User: The target is a bacterial DUF5615 domain-containing protein: MKPRFLLDENVSLNVQTQLKRLGNEIVVLAVGDPDAPSKGTQDPEILLWLEANDFILVTENRRTMPDHLTRHYEEGHFVPGILWIRPRTSLGRIVETLFQLWLSSEHEQFLHRNEFIP

The starting minibinder is: NKMAEEVKKEVLKKMGKKGKKHLKGFDKKFEKYKKKPKKLGYSEKEAFINFLSILLVSVAKAEYEDDDEDDAEEDEKLAELIQNFATKFFKQLQ

Predicted structure:
């Protein structure tokens, strides 16, 4: 099974658009999409959604998300995987990195992974 | 625990003196953490893998907050080492 990505609210929607142009079968949702959490959904609810729907989180939020993730794990939950976008990473580099990960990896390889991208 | 000793040994080997500071309280932190997953039916290995995930999250926060490029590079190196162990131990569950 190929990786399925959820883009956190602060990630540019152009990442989703360009990623789909590179591969139309790539499953990439953004917060606010019809099949994804609504905009304004709080971090704890997003984390539960990821677990229930089996999505890898792509996020720039290292300020508040880490504390919510810690509580999530302490409560006995998990997340399929987390990709932490490094500060000042260009849109093109984000897209290229996600596409290469999609090409080279299976979804299950991300379980318990916390990777800095690019 | 044997898994904790493997992680500590490799961190010291790869990071030297800088690694020692990151291992401060490592066993104590896991023993405190282990109580919660045990109540939820986790095996010790599953609990340890989850504990490594918590550590990775805390390292991701620290790397972002670091004032110094050397500290940020150190945090990335630690995250890579911990990630390799989380992957290794998870594969052993399958």
């Amino acid at each position: 099974m190929k990786p399925r990505f959820l883009l956190d609210e602060n990630v540019s929607l152009n990442v989703q658009t360009q990623l789909k142009r590179l591969g139309n079968e790539i499953v990439v949702l953004a917060v606010g999409d019809p099949d994804a959490p609504s905009k304004g959904t709080q971090d704890p609810e997003i984390l539960l959604w990821l677990e229930a729907n089996d999505f890898i989180l792509v996020t720039e939020n290292r300020r508040t998300m880490p504390d919510h993730l810690t509580r999530h794990y302490e409560e006995g939950h998990f997340v399929p995987g987390i990709l932490w976008i490094r500060p000042r990473t260009s849109l093109g580099r984000i897209v290229e990195t996600l596409f290469q990960l999609w090409l080279s990896s299976e979804h299950e390889q991300f379980l318990h992974r916390n990777e800095f991208i690019p | 625990n044997k898994m904790a000793e493997e992680v500590k040994k490799e961190v010291l080997k790869k990071m030297g003196k800088k690694g020692k500071k990151h291992l401060k309280g490592f066993d104590k932190k896991f023993e405190k953490y282990k109580k919660k997953p045990k109540k939820l039916g986790y095996s010790e290995k599953e609990a340890f893998i989850n504990f490594l995930s918590i550590l990775l999250v805390s390292v991701a926060k620290a790397e972002y907050e670091d004032d110094d490029e050397d500290d940020a590079e150190e945090d990335e190196k630690l995250a890579e080492l911990i990630q390799n162990f989380a992957t290794k131990f998870f594969k052993q569950l399958q």

Where do they meet?

Advisor: The structures and every change in binding described here are computed, not measured. The binder's fourth helix lies against target helix residues P66, D67, L69 and Y73 and reaches strand residues W84, N114 and F116. Its fifth helix meets the target from L111 to F116. Binder E63 and E76 face the target's arginine pair, R62 and R86, while the third helix touches target E74.

User: Is complex formation favoured or disfavoured by S53N with L56I?

Advisor: Favoured, in the prediction, so this design becomes the incumbent, the one later swaps build on. Both positions are in the fourth helix. N53 stays against target Y73 but drops serine's hydrogen bond to H112. I56 keeps leucine's contact with target N114 and adds F116, while binder N50 gains contact with target Y73. Isoleucine's branching may suit the aromatic surface, but neither swap can be credited alone.

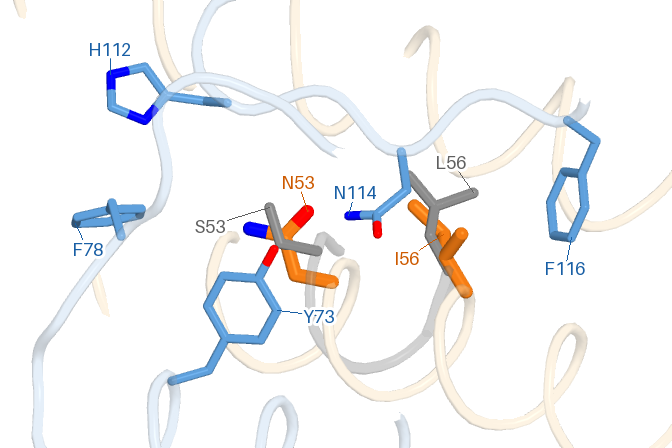
S53N and L56I near target Y73, H112, N114 and F116, with old side chains gray, new ones orange and target residues blue. Here and below, any dashes link polar atoms that lie close in one sampled model; the discussion ignores those that don't recur across predictions.

User: Would the N53G variant be a stronger or a weaker candidate for binding?

Advisor: Weaker, the predictions suggest, so N53 stays. Asparagine rests against target Y73, whereas glycine only grazes Y73 and N114. Removing the side chain probably costs packing, and glycine may also loosen the helix.

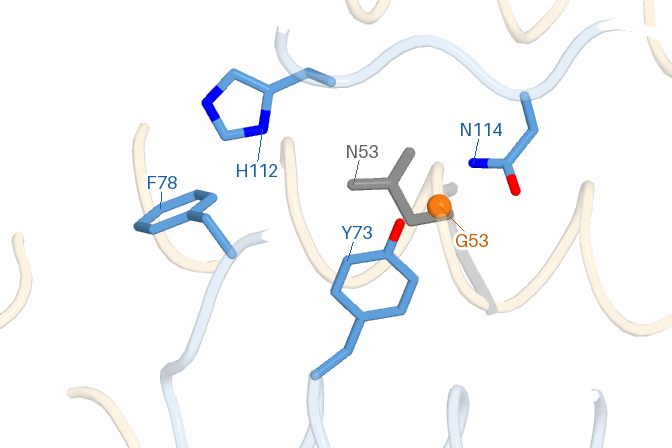
N53G beside target Y73, H112 and N114.

User: Say whether K36E with Q83I raises binding.

Advisor: It doesn't; it lowers predicted binding, and the incumbent stands. In the third helix, K36 skims target E74, while E36 has no lasting contact. In the fifth, I83 lies against target E115 and F116 but gives up glutamine's hydrogen bond to the N114 backbone. Either that loss or repulsion between the acids could be responsible.

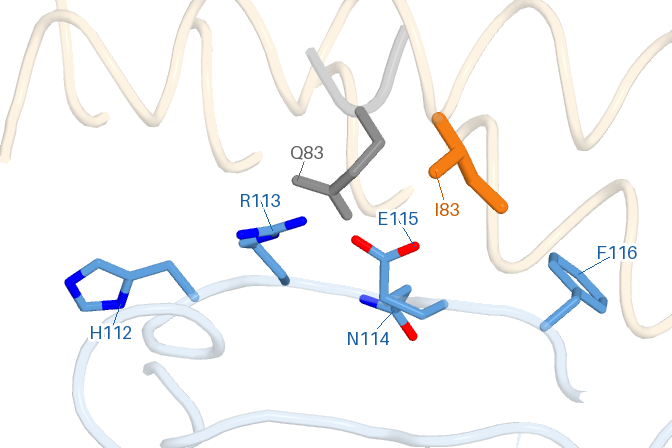
Q83I beside target N114, E115 and F116.

User: Is F90L deleterious to binding?

Advisor: No, it is predicted to be neutral, and F90 is kept. Either side chain at this fifth-helix position touches target H112, so a smaller hydrophobic residue seems sufficient.

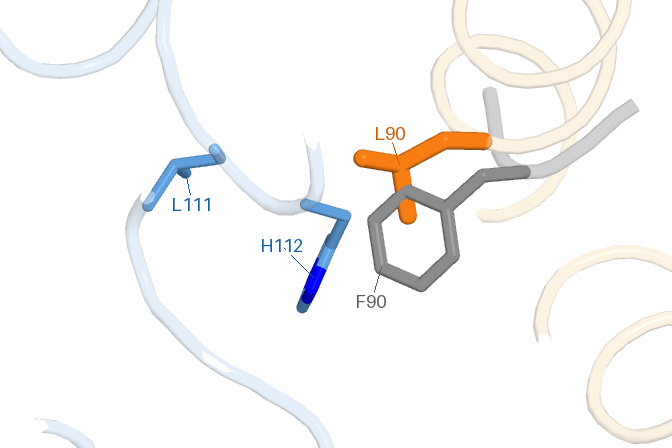
F90L beside target L111 and H112.

User: Does the binder bind better with Y64H?

Advisor: No, about the same as modelled, so Y64 remains. This fourth-helix tyrosine lies against target R62 and R63, and histidine keeps only R62. The R63 contact may matter little, though binder K36 also gains a salt bridge to target E74.

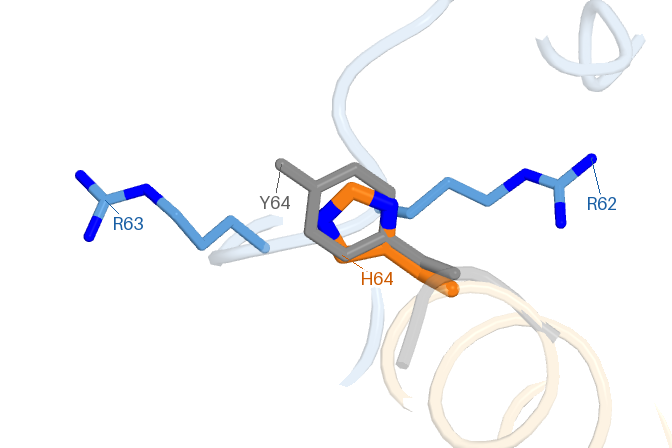
Y64H beside target R62 and R63.

User: Does E63S favour or disfavour complex formation?

Advisor: It is predicted to favour it, and this design is the new incumbent. In the fourth helix, a salt bridge to target R62 gives way to a serine hydrogen bond. Binder E76 now pairs with R62, and binder K36 with target E74, although binder A60 loses its contacts with R62 and W84. The small serine may leave room for the arginine to engage E76.

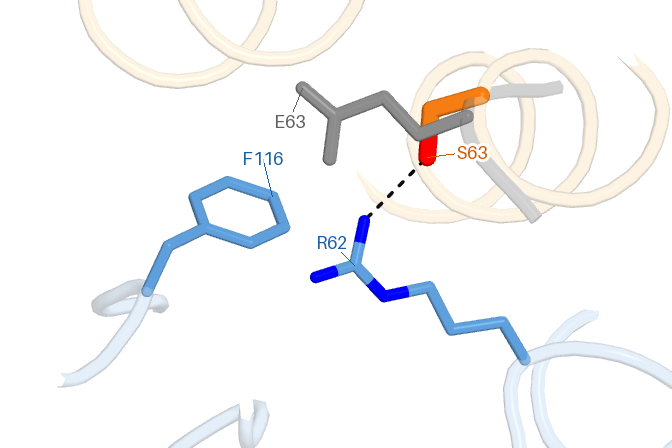
E63S with target R62 and F116.

User: Would N53S with K61Y make a stronger or a weaker candidate?

Advisor: Far weaker, by prediction, and neither swap is kept. The restored serine still touches target Y73. Further along the fourth helix, Y61 meets target R63 and P66 but lacks lysine's salt bridge to D67, and the binder shifts on the target. The lost charge is a plausible cause, though this design doesn't isolate it.

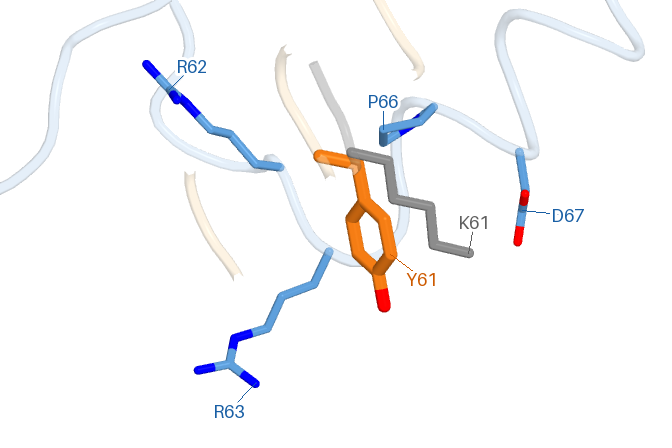
K61Y beside target R63, P66 and D67.

User: Say whether F90L raises binding now that S63 is in place.

Advisor: It doesn't; computed binding is again about level, and F90 stays. Leucine holds on to target H112 but loses phenylalanine's contact with L111, which suggests that this contact contributes little.

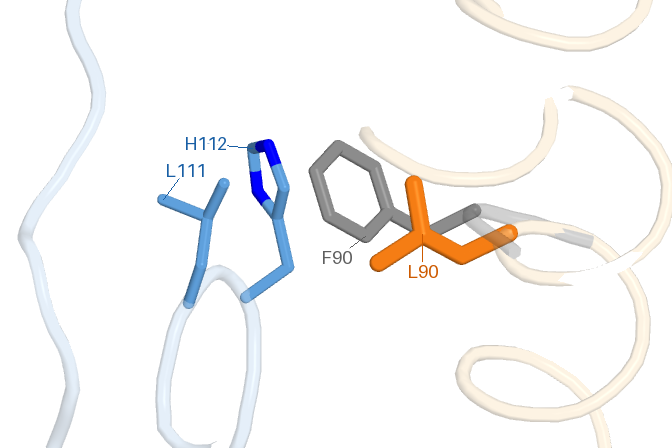
F90L with target L111 and H112.

User: Is Y42M deleterious?

Advisor: No, it is expected to be neutral, leaving the incumbent unchanged. Y42 sits in a binder loop against target G76, which methionine only brushes. The ring appears dispensable there.

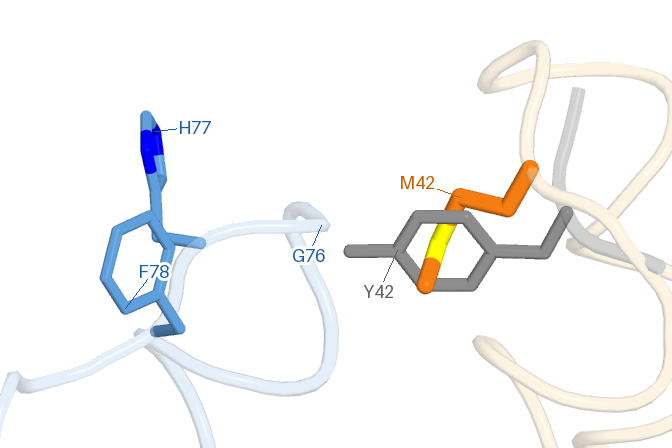
Y42M near target G76, H77 and F78.

User: Does the binder do better with S63N?

Advisor: No, its modelled binding is worse, so S63 is retained. Serine's hydrogen bond to target R62 dwindles to a glancing contact. Binder E76 also loses its packing against R62, and binder E80 against target F116. Asparagine can form hydrogen bonds too, but its geometry seems less suitable here.

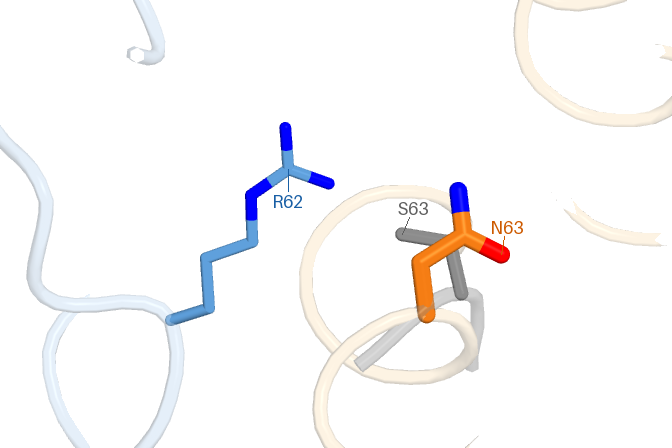
S63N beside target R62.

User: Is complex formation favoured or disfavoured by A60Q with E76Y?

Advisor: Strongly disfavoured in the prediction, so the incumbent holds. In the fourth helix, Q60 adds target W84 to alanine's contact with F116. In the fifth, Y76 hydrogen-bonds to target R62 and spreads over R86, P87 and F116, but glutamate's salt bridges to both arginines are gone. Extra surface probably cannot replace that charge pairing, though crowding at binder position 60 could also contribute.

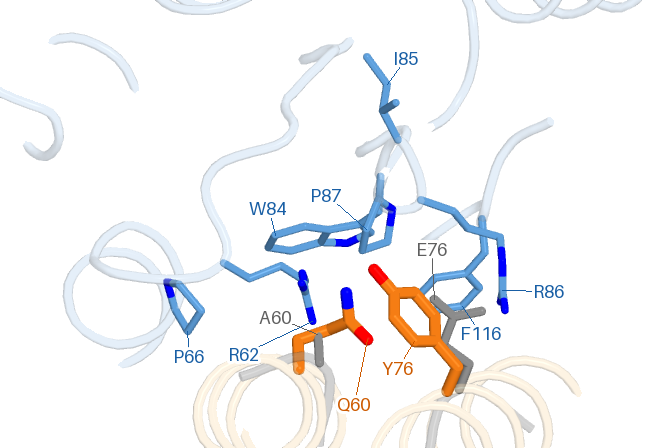
A60Q and E76Y among target R62, W84, R86, P87 and F116.

User: Would I54L with K61L be a stronger or a weaker candidate?

Advisor: Much weaker, as computed, and both swaps are dropped. In the incumbent's fourth helix, I54 nestles against target T70 and Y73, while K61 lies along target P66 and pairs with D67. The variant cannot be placed reliably on the target, so there are no new contacts to interpret, and either swap could be responsible.

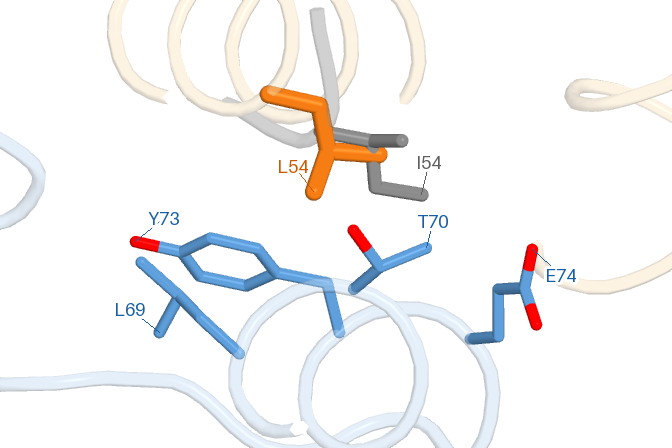
I54L near target L69, T70 and Y73.

User: Say whether K61D alone raises binding.

Advisor: It doesn't; predicted binding falls sharply, and K61 stays. Again no trustworthy bound arrangement emerges. Aspartate would put a negative charge near target D67 and remove the long side chain that lies along P66. Together with the tyrosine and leucine designs, this suggests that lysine's charge and reach matter.

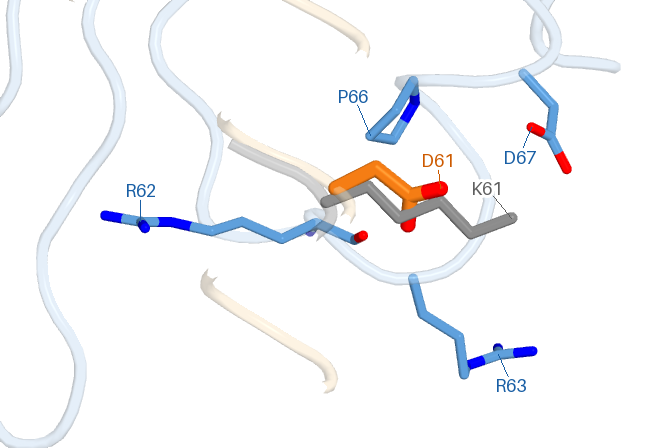
K61D near target P66 and D67.

User: Is E76S deleterious to binding?

Advisor: Yes, severely so in the prediction, and E76 is kept. Serine manages a hydrogen bond to target R86 but loses the salt bridges to R62 and R86 and the contact with F116. Nearby, binder E80 also lets go of R86 and F116. With neither the serine nor the tyrosine design faring well, the site appears to need a long, acidic side chain.

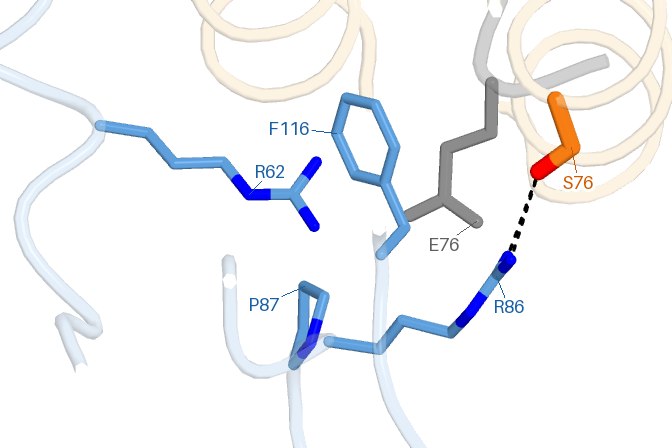
E76S among target R62, R86 and F116.

User: Does the binder bind better with Y33H?

Advisor: Yes, far better as modelled, and this design becomes the incumbent. In the third helix, tyrosine leans on target E74, which histidine hardly reaches. Binder K36 meanwhile moves its salt bridge from target E74 to E75. The smaller ring may let this edge settle differently, but the contacts don't explain so large a gain.

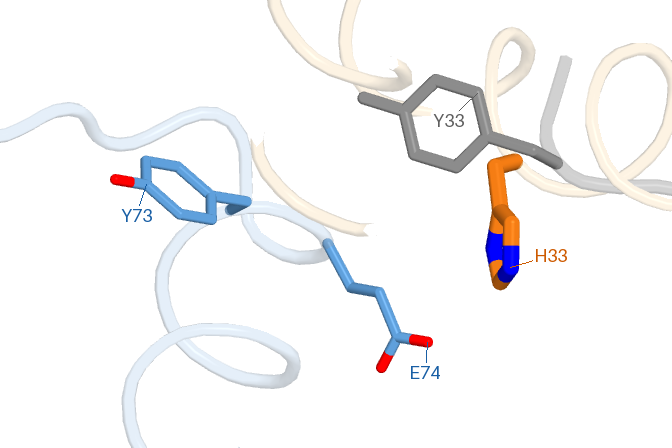
Y33H beside target Y73 and E74.

User: Do S63W and Y64D together favour or disfavour complex formation?

Advisor: They are predicted to disfavour it heavily, so neither is kept. W63 covers target R62, R86 and F116 but lacks serine's hydrogen bond to R62. D64 touches target R62, loses R63 and forms no salt bridge despite its charge. Tryptophan may crowd the arginine site, but its effect can't be separated from the aspartate's.

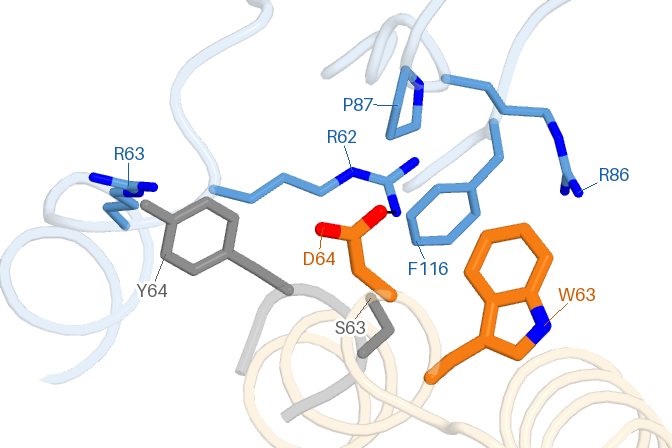
S63W and Y64D among target R62, R63, R86 and F116.

User: Which design is best overall?

Advisor: The one carrying Y33H, S53N, L56I and E63S, which is predicted to bind far better than the start and has a confidently modelled interface. Its sequence is: NKMAEEVKKEVLKKMGKKGKKHLKGFDKKFEKHKKKPKKLGYSEKEAFINFLNILIVSVAKASYEDDDEDDAEEDEKLAELIQNFATKFFKQLQ

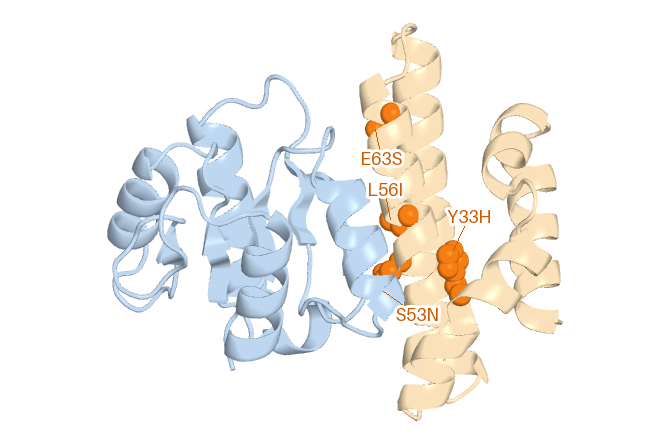
The whole final complex, with the target pale blue, the binder pale orange and side chains that differ from the start as orange spheres.

User: What does this target want from a binder?

Advisor: The predictions favour two charged anchors on the binder: a long acid at 76 for target R62 and R86, and lysine at 61 for target D67. Beside the arginines they favour a small hydrogen-bonding residue at binder position 63, with serine ahead of glutamate and asparagine.

In the middle, binder I54, V57 and A60 supply hydrophobic contact with target Y73, P66, L69, W84 and F116, though none is varied alone. N53 and I56 are favoured as a pair, and in the final model N53 hydrogen-bonds to target H112, while binder Q83 bonds to the target backbone. At the edges, histidine is preferred to tyrosine at 33, and Y42M, Y64H and F90L are tolerated.

The predictions argue against removing either anchor's charge or putting glycine at 53. Judging only from paired swaps, they also discourage added bulk at 60 or 63, even when it touches more of the target.